# Interface mutations in a minibinder against a DUF2283 domain-containing protein

The target is a DUF2283 domain-containing protein, possibly represented here by a single domain, and the binder is a 94-residue minibinder.

Target sequence: MKLHVVYNKDGDIVAAARVDTTAPVRIRPNADEQAGHRAADVYVPAEYHHYDLAGVCQNLKVDVKSKSPDLKPKD

Starting binder sequence: NEELEDLKIDVEIPEKKKPKIKFGKKIPLEMDVNENKLDEKNKTVIIEIVLFPDGKKKDKKGKRKPLAIIRIKLTRVSKKIVEKIRKFLEKLMQ

The site centres on two target strands, V14–R18 and V25–P29, with adjoining loops and a helix bearing L53, A54, C57 and Q58. Binder strand 2 pairs with the target around R26 and R28, and strand 3 around V14 and A16.

All structures and binding changes are computed predictions, unconfirmed by measurement. Each step mutates the parent, the best design so far. Residues belong to the binder unless labelled as the target's.

## Step 1: E3D + D32E

E3 has no persistent target contact, while D32 pairs its backbone with target R26 and forms salt bridges to target R26 and R28. The mutations are predicted to leave binding about unchanged, and the parent stays. E32 preserves these interactions, although E30 loses its salt bridge to target R28. Either acid appears to suit the arginines.

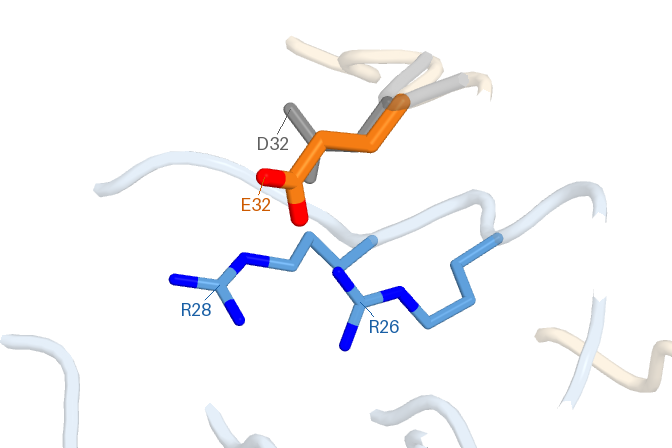
D32E beside target R26 and R28, with the old side chain gray, the new one orange and target residues blue. These views use one predicted model apiece and draw its polar contacts as dashes; a bond that most other predictions lack is treated as absent in the text.

## Step 2: L29G + E30Q

In strand 2, L29 rests on target P29. E30 makes backbone and ionic bonds to target R28 and hydrogen-bonds to target N30. In predicted binding, the variant is inferior to the parent and is dropped. G29 only grazes the target, and Q30 retains hydrogen bonds to target R28 alone. Glycine removes a hydrophobic side chain and favors strands poorly, which may explain the decline.

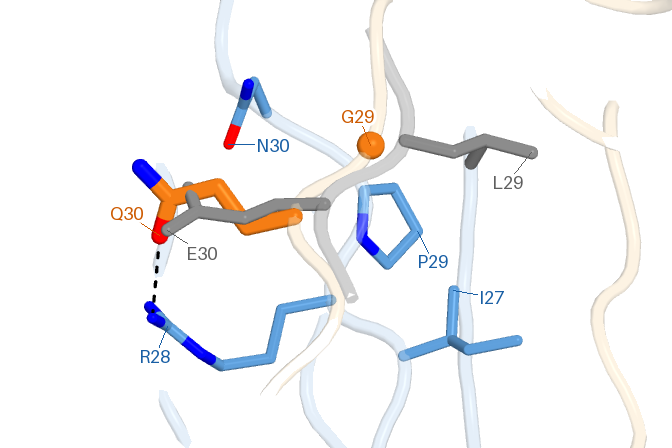
E30Q and L29G with target I27, R28, P29 and N30.

## Step 3: E30R + V33I + R64Q + L74S

E30 engages target R28 and N30, V33 grazes target P24 and V25, and L74 has no lasting contact. Loop residue R64 hydrogen-bonds to the target I13 backbone and, through its own backbone, to target Q58. The variant is expected to bind about as well as the parent, which is retained. R30 keeps its backbone pairing despite facing a like charge, Q64 keeps the bond to target Q58, and K43 gains contact with target T22. The salt bridge at position 30 seems dispensable here.

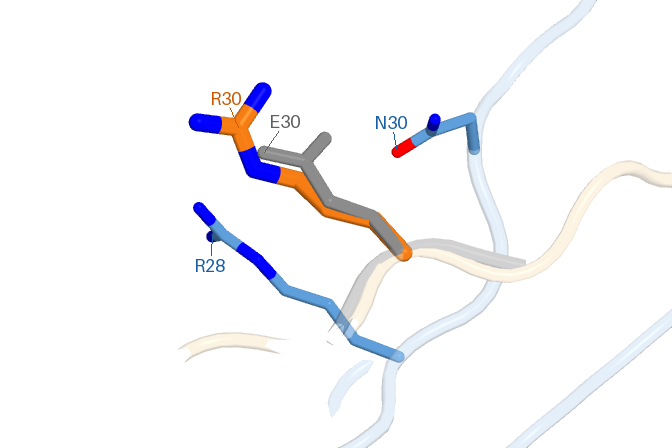
E30R near target R28 and N30.

## Step 4: D32E + K43R + R64P + V77P

D32 bridges target R26 and R28, and R64 bonds to target I13 and Q58. In the loops, K43 brushes target T22 and V77 lies against target P24 and V25. The prediction is that binding hardly changes, so the parent stands. R43 bonds to the target T22 backbone and meets target P24, while both salt bridges to target R28 disappear. P64 retains target Q58 and P77 retains target P24. Gains and losses may cancel.

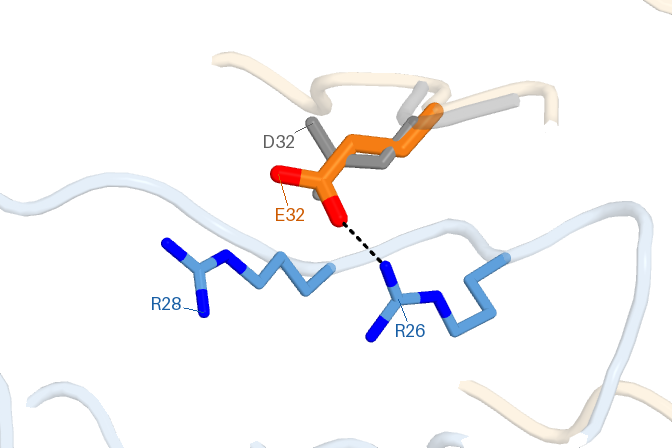
D32E with target R26 and R28.

## Step 5: R64P + V77P

These mutations again replace R64, bonded to target I13 and Q58, and V77, against target P24 and V25. Modelled binding is on par with the parent, and neither is adopted. P64 keeps the backbone bond to target Q58, suggesting that the arginine side chain adds little. P77 releases target V25, which L74 now reaches.

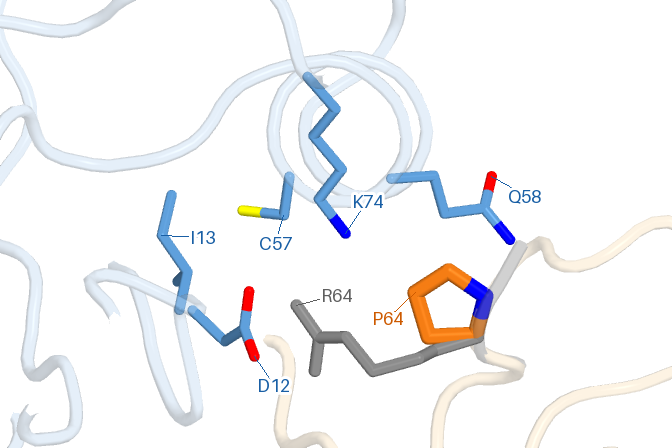
R64P with target D12, I13, C57, Q58 and K74.

## Step 6: L29Y + N34R

L29 contacts target P29, while N34, just beyond strand 2, lies against target P24 and bonds to its backbone. The variant is predicted to bind far less tightly than the parent and is discarded. Y29 only brushes target V14, R34 has no persistent contact, and E30, D32 and K37 each lose a polar interaction. Both ends of the strand appear to be dislodged, though the mutations cannot be judged separately.

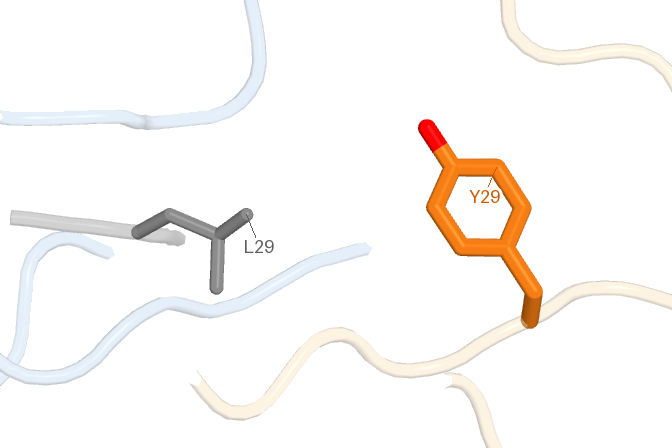
L29Y, with the old binder laid onto the new pose and no target residue close enough to draw.

## Step 7: R64V + P66V

R64 bonds to target I13 and Q58, and P66 lightly touches target A54 and Q58. The mutations are expected to leave binding essentially unchanged, and the parent remains. V64 keeps the backbone bond and leans on target Q58, while V66 stays peripheral. E48 gains a salt bridge to target R18 and F52 reaches target I13, with no evident benefit.

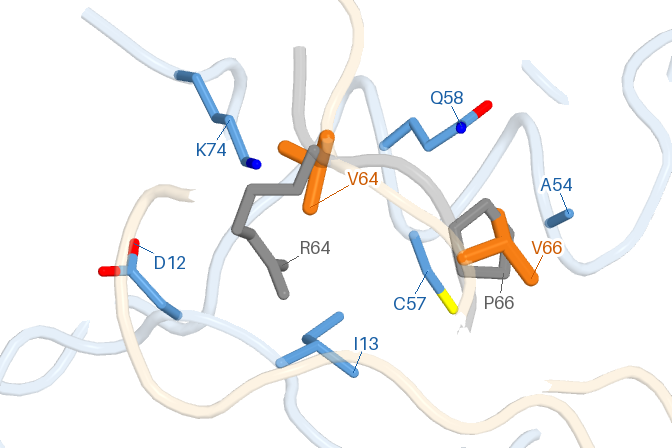
R64V and P66V with target D12, I13, A54, C57, Q58 and K74.

## Step 8: N34A + E48V

N34 holds target P24, and E48 in strand 3 lies against target L53. In computed binding, this variant is far inferior to the parent and is rejected. It cannot be placed reliably on the target, so there are no contacts to explain the loss or assign it to either mutation.

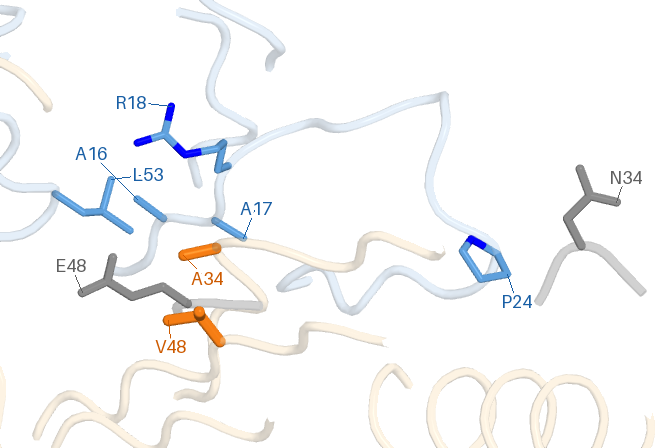
E48V and N34A laid onto the parent's pose, with target A16, A17, R18, P24 and L53.

## Step 9: L74M + V77P

L74 in strand 4 has no lasting target contact, whereas V77 rests on target P24 and V25. The variant is expected to bind more tightly and becomes the parent. M74 reaches target V25 as P77 draws back. K43 gains target P24, and K37 loses its bond to target T22. Flexible, nonpolar methionine plausibly suits the valine surface. V77P brought no gain in steps 4 and 5, which points to L74M or the combination.

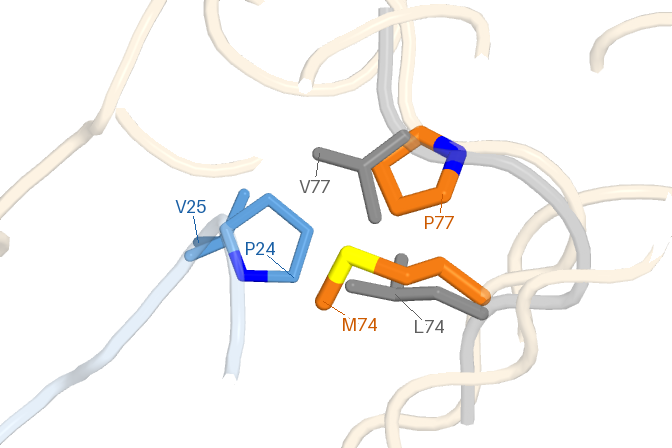
V77P and L74M beside target P24 and V25.

## Step 10: L29F + I49V + D54E + K63Y

L29 contacts target P29, I49 contacts target I27, and K63 contacts target Q58. Loop residue D54 hydrogen-bonds to target N8 and H37 and touches target V14. The mutations are predicted to weaken binding and are not kept. F29 shifts to target I27, the shorter V49 makes only glancing contacts, and Y63 stays on target Q58. E54 retains target H37 but loses target N8 and V14. Looser hydrophobic packing and an overlong acid could both contribute.

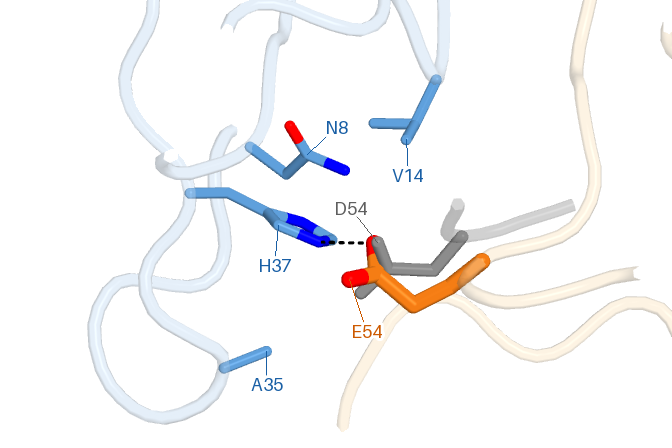
D54E with target N8, V14, A35 and H37.

## Step 11: D32Y + N34F + K43I + P53I

In this parent, D32 and N34 make backbone bonds to target R26 and P24, respectively. K43 rests on target P24, and P53 grazes target V14. Predicted binding is comparable to that of the parent, which stays. Both backbone bonds survive. Y32 engages target R28, F34 lies against target P24 and R26, I43 keeps target P24, and I53 loses contact. Aromatic rings seem to fit here without a net advantage.

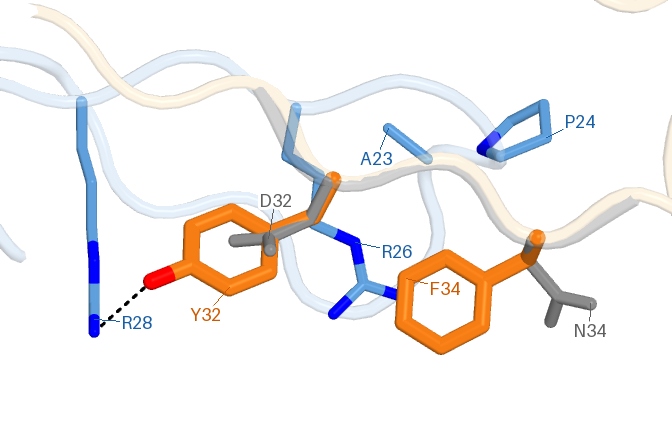
D32Y and N34F with target A23, P24, R26 and R28.

## Step 12: L29F + V33L

L29 lies on target P29, and V33 skims target P24. The variant is expected to bind less tightly than the parent and is set aside. L33 remains marginal, while F29 contacts target I27, P29 and N30. However, binder I27 loses target V14 and A15, and E30 loses target N30. The ring may displace its neighbours, consistent with the decline in every variant that replaces L29.

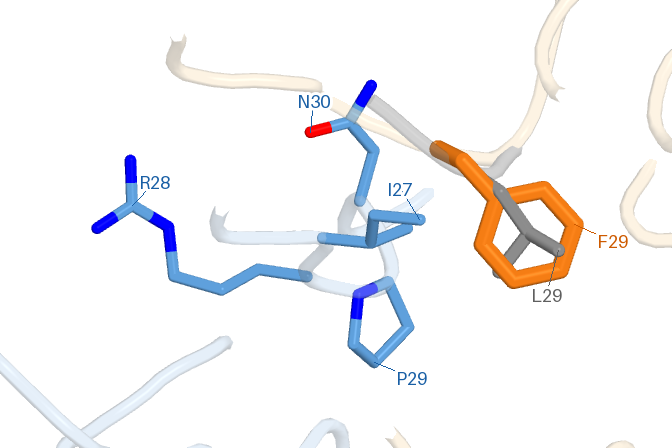
L29F with target I27, R28, P29 and N30.

## Step 13: D6N + K43I + L51I + M93Q

D6 and M93 have no persistent target contact, K43 meets target P24, and L51 in strand 3 meets target A15. Together the mutations are predicted to strengthen binding, and all are carried forward. I43 keeps target P24, I51 touches target V14 and A15 only lightly, and N6 and Q93 stay off the interface. F52 gains target A54, while L89 loses target I27. Isoleucine may suit the proline surface and the strand, but K43I was also in the neutral step 11, and the contacts do not clearly explain the gain.

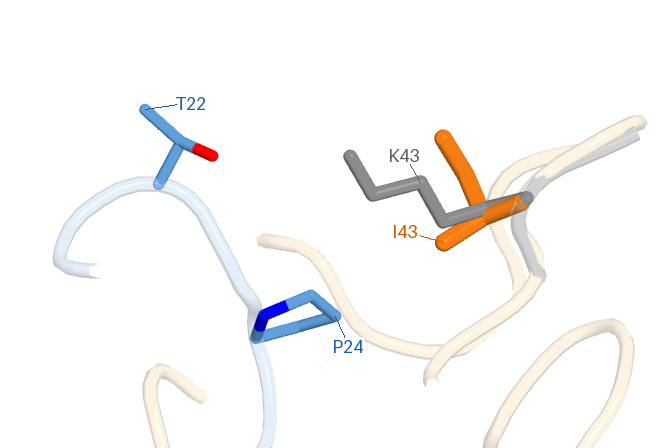
K43I beside target T22 and P24.

## Step 14: M31I + D32E + I49T + R64P

M31 spans target V25 and I27, and I49 also contacts target I27. D32 pairs with target R26, and R64 bonds to target I13 and Q58. In modelled binding, the variant is inferior to the parent and is dropped. I31 retains only target V25, and polar T49 makes slight contacts. E32 bridges both target arginines, and P64 keeps target Q58. Since D32E and R64P are tolerated elsewhere, poorer coverage of target I27 is the likelier cause, even though L89 regains it.

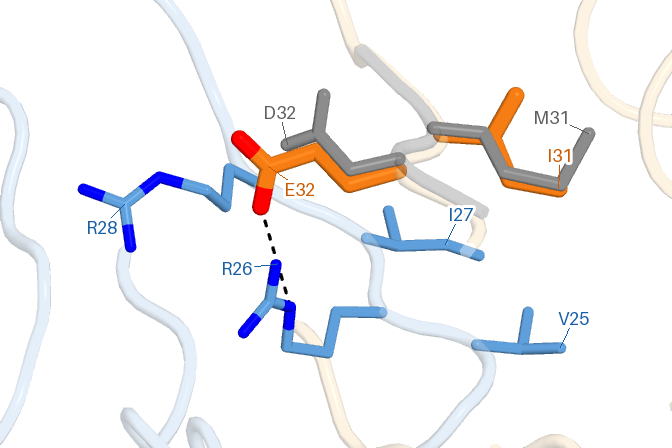
D32E and M31I with target V25, R26, I27 and R28.

## Step 15: E5K + R64P

E5 has no lasting target contact, and R64 bonds to target I13 and Q58 while sitting near target K74. The variant is predicted to bind about as well as the parent, which is kept. K5 stays off the interface, and P64 retains only the backbone bond to target Q58. Relief of the like-charge pairing may offset the lost bond to target I13.

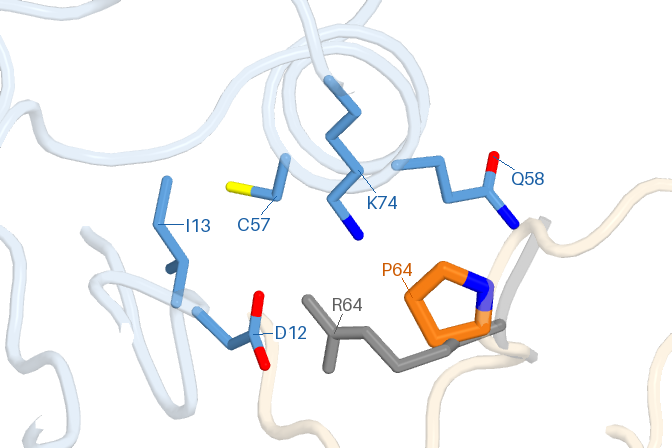
R64P near target D12, I13, C57, Q58 and K74.

## Step 16: E30K + D32E + V45A + I47M

E30 engages target R28 and N30, and D32 pairs with target R26. In strand 3, V45 covers target A23 and P24, and I47 covers target V25 and I27. The mutations are expected to weaken binding and are discarded. K30 faces the like-charged target R28, E32 bridges both arginines, A45 scarcely reaches target A23, and M47 adds contact with target R26. Because a positive charge at position 30 was tolerated in step 3, altered strand 3 packing is a plausible cause.

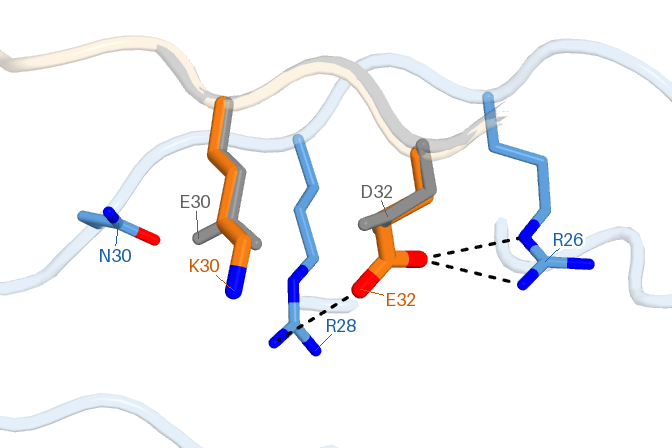
E30K and D32E with target R26, R28 and N30.

## Step 17: N34D + R64P

N34 bonds to the target P24 backbone, and R64 to target I13 and Q58. Computed binding is on par with the parent, which remains. D34 keeps its backbone bond and adds a salt bridge to target R26. P64 keeps target Q58, and K63 bonds to target N59. Such exposed polar contacts may gain little because water competes for them.

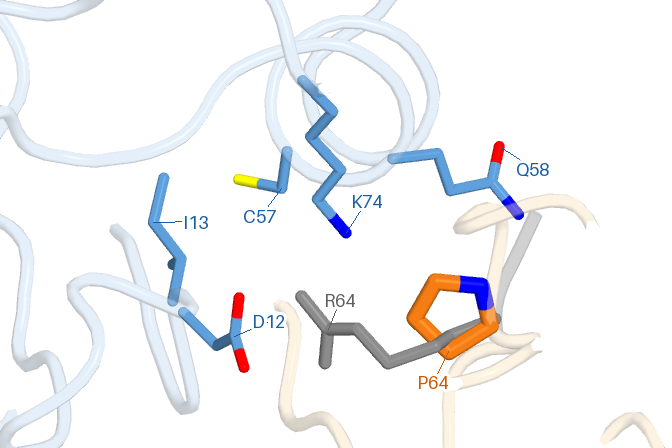
R64P with target D12, I13, C57, Q58 and K74.

## Final design and interface preferences

The best design comes from step 13 and carries D6N + K43I + L51I + L74M + V77P + M93Q. It is predicted to bind more tightly than the starting design, with a confidently modelled interface.

Final binder sequence: NEELENLKIDVEIPEKKKPKIKFGKKIPLEMDVNENKLDEKNITVIIEIVIFPDGKKKDKKGKRKPLAIIRIKMTRPSKKIVEKIRKFLEKLQQ

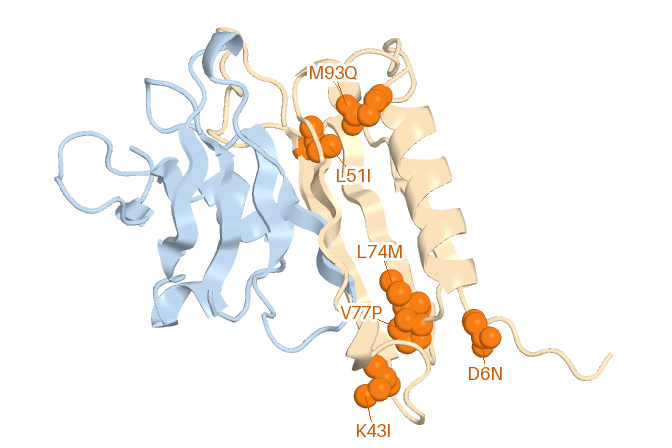
The final complex, with the target pale blue, the binder pale orange and side chains that differ from the start as orange spheres.

The predictions favor continuous backbone pairing, from binder positions 28, 30, 32 and 34 to target N30, R28, R26 and P24, and from V50 and F52 to target A16 and V14. They also favor nonpolar coverage: L29 on target P29, M31, I47 and I49 around target I27, M74 on target V25, and I43 and V45 on target P24. V50 and F52 meet the target helix, and the short acid D54 reaches target N8 and H37, although these preferences are little tested.

Positions 32 and 64 accept varied side chains, and extra salt bridges bring no clear predicted gain. The predictions disfavor glycine or aromatics at 29, smaller side chains at 45 and 49, and the pairs L29Y + N34R and N34A + E48V in particular. Position 34 tolerates phenylalanine or aspartate, both of which preserve its backbone bond. Because every step combines mutations, these single-position preferences remain inferences.